Reading the interface of a minibinder for a cytidyltransferase-like protein

The starting design is an 84-residue helical minibinder that rests its first two helices against one patch of the target and its later helices against the target's C-terminal end. The target is a cytidyltransferase-like domain-containing protein from Pseudomonadota.

Target: MTILCEIAELQALATSYRTEGLVVGLCHGCFDIVHLGHIHHLRQASSLVDRLFVSITADEFVKKGNGRPIFSDRVRAEFIASIRYCSHAIVNHSATAEPVISALRPDVFFKGADYSSSTDPRVKAERLLVHSNGGRVTCTDGLVMDSTSRIAQVIMS

Starting design: SKAEIYYEDFRELFSVQGINSADEISDALAQELRYYLELKDDDDDDDDIDKLVKIFRKKLEKMFKENGGDIDKTIKLFVEILLQ

Here is the predicted structure of the unmutated complex.
């Protein structure tokens, strides 16, 4: 099943994959409106592991105000599960990725490009948990961007 | 090549979004340009971003009309804008 309803299902799959010697990865985020950056992130992550799990933040833990999230956590999980780079998607009912990290014990936890500059205690706790389970944290590359001036010149030419 | 990788990413995005008309693709590409410009260090220039995205959207409409809706050419233009 590409969409997992309970942490116990995730834990059973992780154990099975580990017994097979497969490398297991984890991405985590809100994934409210999926755009090219999300596809790029998941593709890179999937290329470095044998199975990629994606944890989607439950509605009650999304901090963006003013009508956010636009899509419910179930819809967001269904959308992510349809992306060919996603092996399994699960809704995470927590403010942090720690419950999924504990159950999955990922070999690689993937973070976006600005992760290395974060001083958020929750980010540090997640990193320590991954390391304590024998995994590592890896940043994916962001999309290559040009300056607004150069983009304007190409568009106006 | 990097261009081929980005093209595959656009194909995946459009596939999962279920979009396939010239107008839908033009709107999606314009929105992707906006996302990129807003992620840059210069996000404070929202009026300039709005203007640029609108000009780009009009160019996409013209390109589709002139080329019979050639999606590949349109995606390649977008990729050329983003690659360094």
């Amino acid at each position: 099943m590409t969409i997992l309803c309970e942490i116990a299902e995730l834990q059973a799959l992780a154990t099975s994959y580990r017994t097979e010697g497969l490398v297991v990865g984890l991405c985590h985020g809100c994934f409210d409106i999926v755009h090219l950056g999300h596809i790029h992130h998941l593709r890179q992550a999937s290329s470095l592991v044998d199975r990629l799990f994606v944890s989607i933040t439950a509605d009650e833990f999304v901090k963006k105000g003013n009508g956010r999230p636009i899509f419910s956590d179930r819809v967001r999980a269904e959308f992510i599960a349809s992306i060919r780079y996603c092996s399994h998607a699960i809704v995470n009912h927590s403010a942090t990725a720690e419950p999924v990290i504990s159950a999955l014990r990922p070999d690689v936890f993937f973070k976006g490009a600005d992760y290395s500059s974060s001083t958020d205690p929750r980010v540090k706790a997640e990193r320590l948990l991954v390391h304590s389970n024998g995994g590592r944290v890896t940043c994916t590359d962001g999309l290559v961007m040009d300056s607004t001036s150069r983009i304007a010149q190409v568009i106006m030419s | 090549s990097k261009a081929e990788i980005y093209y595959e990413d656009f194909r995946e995005l459009f596939s999962v979004q279920g979009i396939n008309s010239a107008d839908e693709i033009s709107d999606a590409l314009a929105q992707e340009l906006r996302y990129y410009l807003e992620l840059k260090d210069d996000d404070d220039d929202d009026d300039d971003i709005d203007k640029l995205v609108k000009i780009f959207r009009k160019k996409l409409e013209k390109m589709f009309k002139e080329n019979g809706g050639d999606i590949d050419k349109t995606i390649k233009l977008f990729v050329e804008i983003l690659l360094q």

All structures and outcomes here are computed predictions, not laboratory measurements. Each trial is compared with the working design, the best so far. Substitutions are always in the binder.

What does leucine do in place of both Glu12 in helix 1 and Lys40 in helix 2? Result: the design ranks worse. Glu12 had a salt bridge and a backbone hydrogen bond with target Arg84, which leucine's side chain cannot supply, while Lys40 only grazed target Thr148. The variant has no reliable pose, and neither substitution can be singled out.

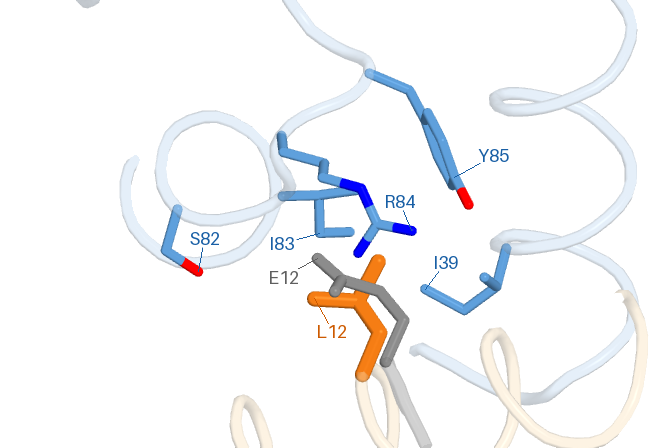
Leucine in place of Glu12 near target Ile39 and Arg84, with the old side chain gray, the new one orange and target residues blue. These views use one predicted model apiece and draw its polar contacts as dashes; the text counts only contacts that most of the models share.

How does leucine fare in place of Phe10 in helix 1? Result: it is predicted to boost binding, and joins the working design. Both side chains lie against target Leu36. A smaller, nonaromatic group may fit more comfortably, though the contacts do not settle why.

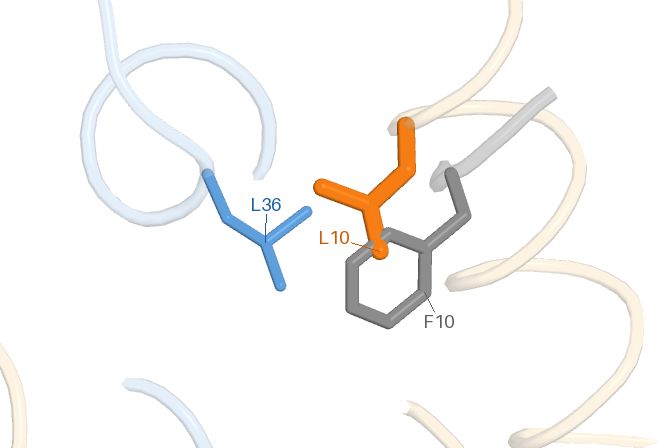
Leucine in place of Phe10, beside target Leu36.

What about lysine in place of Val16 in helix 1, with serine in place of Gln84 at the tail? Result: the ranking is about level, so the working design stands. Lysine trades target Ile83 for Phe79 and hydrogen-bonds to the backbone of target Ser82. Serine gives up packing on target Asp146 and Val154 for a backbone hydrogen bond with Arg150. Gains and losses may cancel.

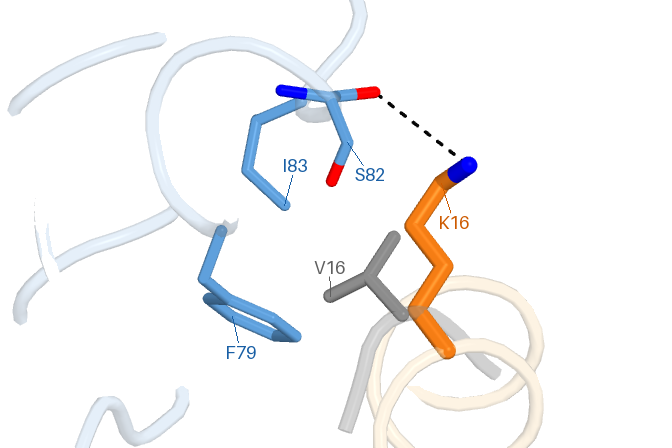
Lysine in place of Val16, near target Phe79, Ser82 and Ile83.

What happens with aspartate in place of Glu12? Result: a weaker binder is expected. The salt bridge with target Arg84 survives, but the hydrogen bond to its backbone and the packing on target Ile83 disappear. Aspartate is one carbon shorter, which suggests that reach matters as well as charge.

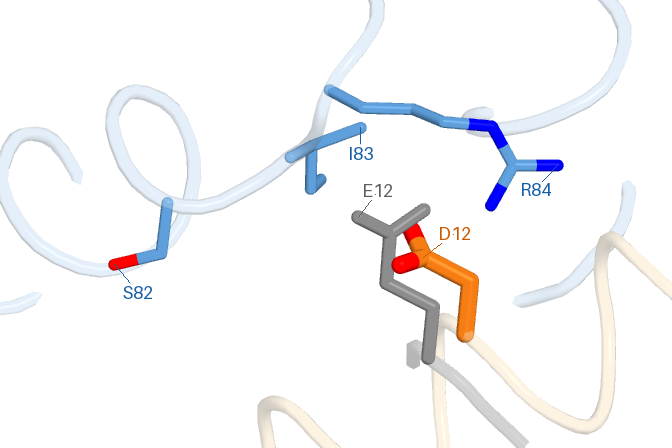
Aspartate in place of Glu12, near target Ile83 and Arg84.

And isoleucine in place of Leu10, together with aspartate in place of Glu12? Result: a predicted loss. Isoleucine still meets target Leu36, while aspartate keeps only the salt bridge to target Arg84. Aspartate ranks worse even alone, so this says little about isoleucine.

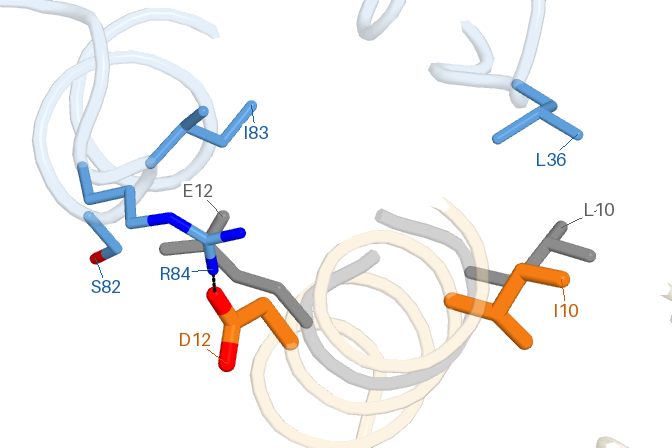
Aspartate in place of Glu12 and isoleucine in place of Leu10, with target Leu36 and Arg84.

What comes of leucine in place of Tyr36 in helix 2 and valine in place of Leu82 in helix 4? Result: the pair ranks better, and both are carried forward. Tyrosine touched target Met145 and Ile151 and hydrogen-bonded to the backbone of Asp146; leucine rests on target Leu143 and Met145. Valine leaves Met145 but keeps the backbone bond with Asp146, and binder Leu37 now reaches Met145. Smaller side chains may let this hydrophobic patch settle, though the credit cannot be divided.

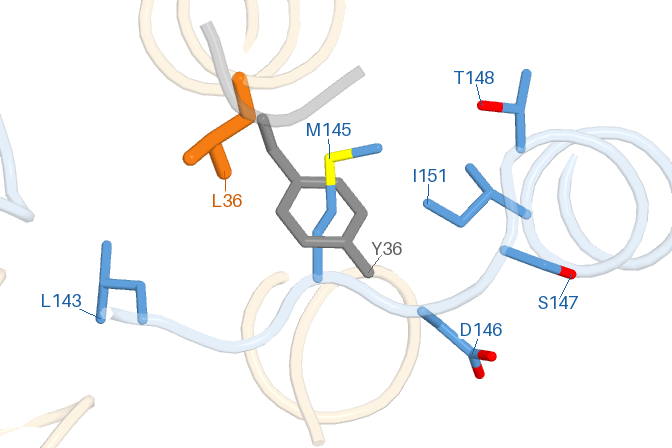
Leucine in place of Tyr36, near target Leu143, Met145, Asp146 and Ile151.

How does the design respond to asparagine in place of Glu12 and arginine in place of Gln84? Result: it is expected to be a much weaker binder. Neutral asparagine only brushes target Arg84, losing the salt bridge and hydrogen bond. The new arginine still lies along target Val144 to Asp146 but loses glutamine's hydrogen bond to Asp146. Either change could contribute.

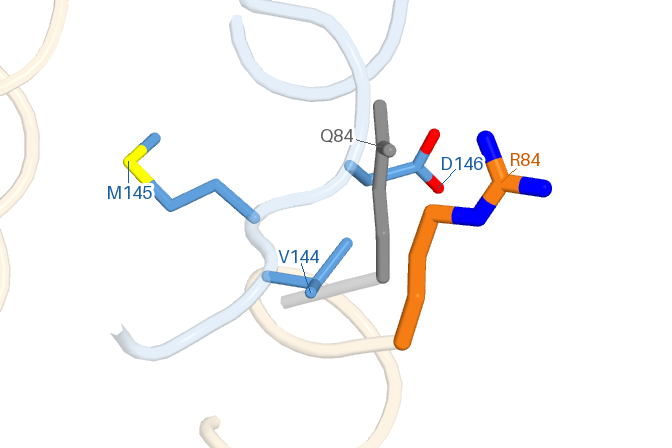
Arginine in place of Gln84, beside target Val144, Met145 and Asp146.

What about isoleucine in place of Glu8 in helix 1 and methionine in place of the binder's Leu36? Result: a large predicted loss. Position 8 scarcely meets target Arg84 in either form. Methionine keeps target Met145 but exchanges target Leu143 for target Leu36. These modest shifts do not explain so large a drop.

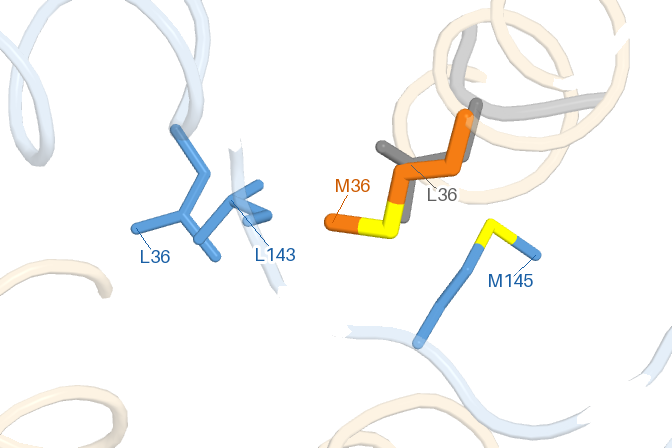
Methionine in place of binder Leu36, near target Leu36, Leu143 and Met145.

What does methionine do in place of both Leu13 in helix 1 and Leu37 in helix 2? Result: predicted binding is essentially unchanged, and the leucines stay. Met13 covers target Val34, His35 and Ile39 as leucine did, and Met37 keeps target Met145 while losing Thr148. Both sites seem to tolerate a similarly sized hydrophobic group.

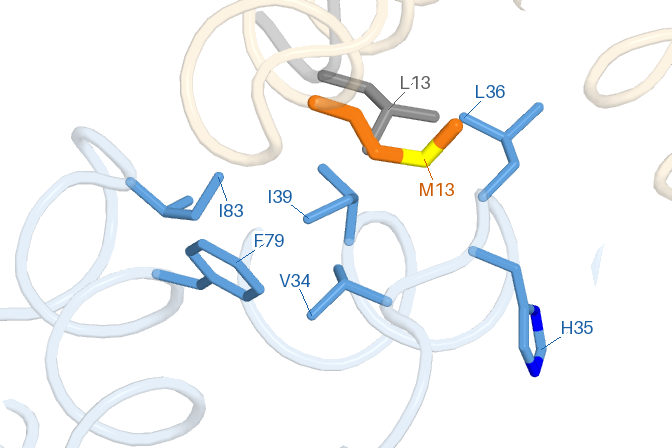
Methionine in place of Leu13, near target Val34, His35 and Ile39.

How does threonine fare in place of Asp9 in helix 1? Result: it is predicted to diminish binding sharply. Aspartate lay against target Ile39 and formed a salt bridge with Arg43; with threonine, no dependable pose emerges. The missing negative charge is a likely cause.

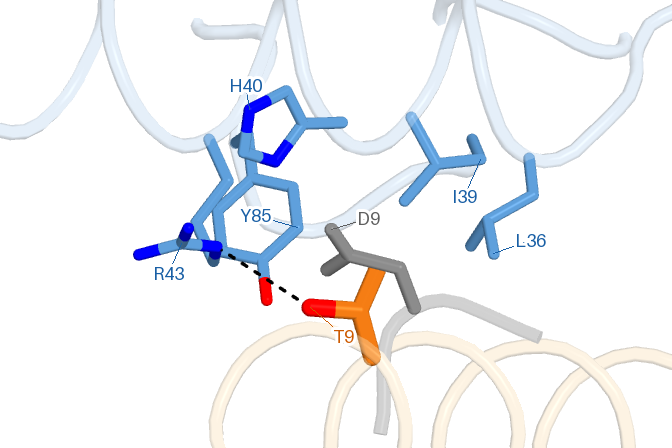
Threonine in place of Asp9, near target Ile39, His40 and Arg43.

What follows from lysine in place of Glu32 in helix 2? Result: the design ranks far worse. Glutamate sat against target His35 and hydrogen-bonded to the backbone of target Leu36. The variant cannot be placed with confidence. Lysine's side chain cannot accept a hydrogen bond from a backbone amide, which may be part of the reason.

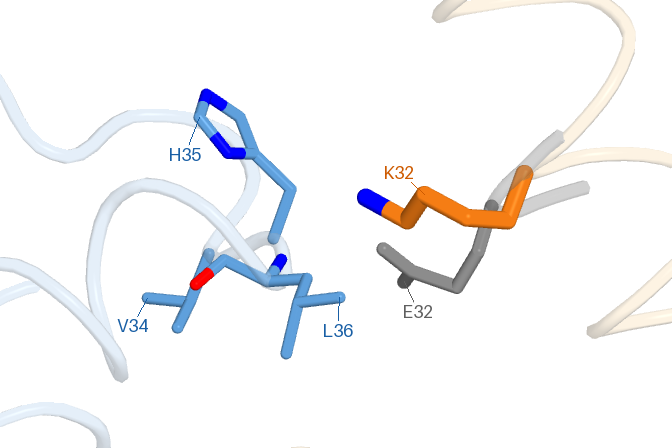
Lysine in place of Glu32, near target His35 and Leu36.

What about methionine in place of Asp9, with valine in place of Leu37? Result: a far weaker binder is expected. Methionine cannot reproduce the salt bridge to target Arg43, and valine has less reach than the leucine that met target Met145 and Thr148. The pose is uncertain. The outcome fits a need for charge at position 9, though valine may contribute.

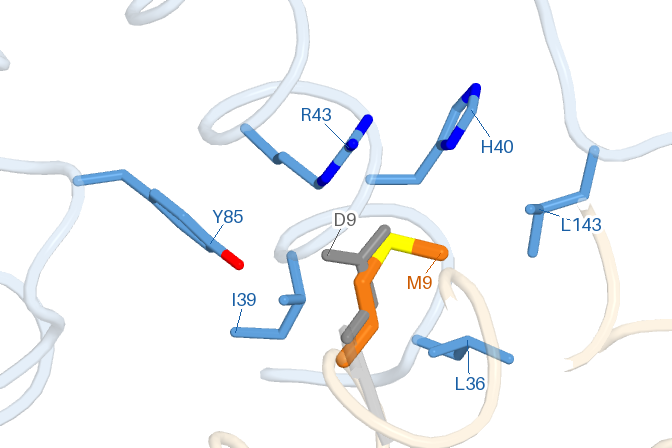
Methionine in place of Asp9, near target Ile39 and Arg43.

What happens with histidine in place of Glu32 and tryptophan in place of Leu83 at the tail? Result: the pair is predicted to diminish binding greatly. Histidine keeps the contact with target His35 and the bond to target Leu36's backbone. Where leucine made only glancing contact, tryptophan presses on target Leu36, Leu143 and Met145 and hydrogen-bonds to the backbone of Val144. Added contact is evidently no guarantee: lost charge or crowding could be responsible.

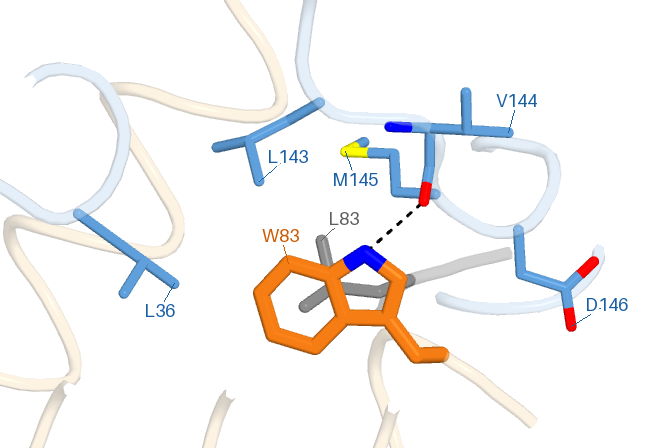
Tryptophan in place of Leu83, near target Leu36, Leu143, Val144 and Met145.

How about alanine in place of Asp41 and methionine in place of Asp44, in the loop after helix 2? Result: a predicted gain, and both enter the working design. Neither aspartate had a steady target contact. Alanine now skims target Met145 and Thr148, methionine rests on Thr148, and binder Asp43 hydrogen-bonds to it. Thinning the charge of this acidic loop may help it approach the target.

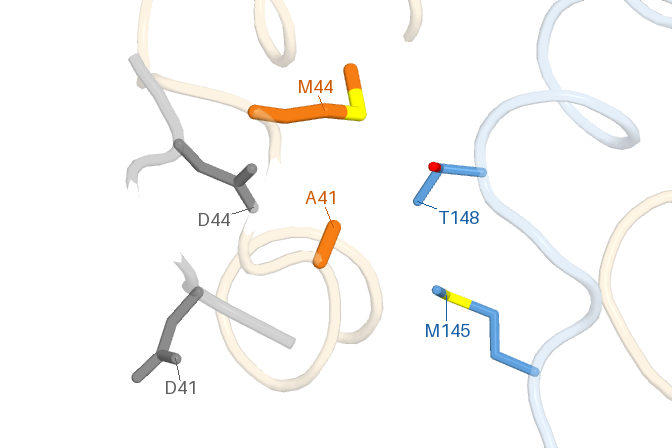
Methionine in place of Asp44 and alanine in place of Asp41, near target Met145 and Thr148.

What comes of leucine in place of Tyr6 in helix 1 and tryptophan in place of Ile81 in helix 4? Result: the design ranks much worse. Leucine abandons tyrosine's partners, target His40 and Leu143, for Val144 and Met145, and binder Asp9 loses its hydrogen bond to His40. Tryptophan keeps target Val154 but loses Ile155. Either size change could disturb the fit.

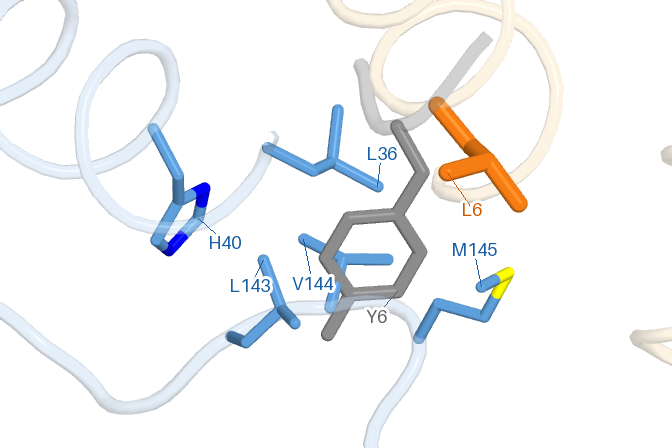
Leucine in place of Tyr6, near target His40, Leu143, Val144 and Met145.

The best design overall carries Leu10, Leu36, Ala41, Met44 and Val82. It ranks far better than the start, and its interface is predicted with confidence.

Final design: SKAEIYYEDLRELFSVQGINSADEISDALAQELRYLLELKADDMDDDDIDKLVKIFRKKLEKMFKENGGDIDKTIKLFVEIVLQ

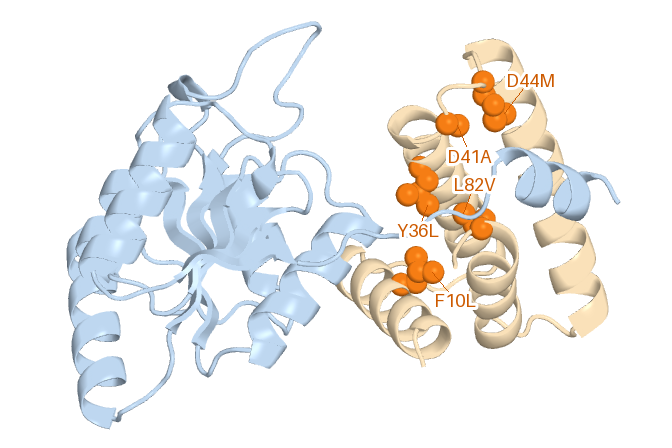
The final complex, with the target pale blue, the binder pale orange and side chains that differ from the start as orange spheres.

The predictions favor acidic side chains at three binder positions: Asp9 facing target Arg43, Glu12 reaching target Arg84, and Glu32 beside target His35 and the backbone of target Leu36. Every trial that replaces one ranks worse, even when Glu12 is merely shortened.

Around these, they favor medium-sized hydrophobic groups: Leu10 on target Leu36, leucine or methionine at position 13 over target Val34 and Ile39, and Leu37 on target Met145. Binder Leu36 with Val82, and Ala41 with Met44, are supported as pairs. Tyr6 covers target His40 and Leu143, while binder Leu52, Ile55, Phe56 and Ile81 gather around target Ile155, though none of these is tested alone. The predictions argue against neutralizing or reversing the three acidic residues and, more tentatively, against tryptophan near the binder's tail.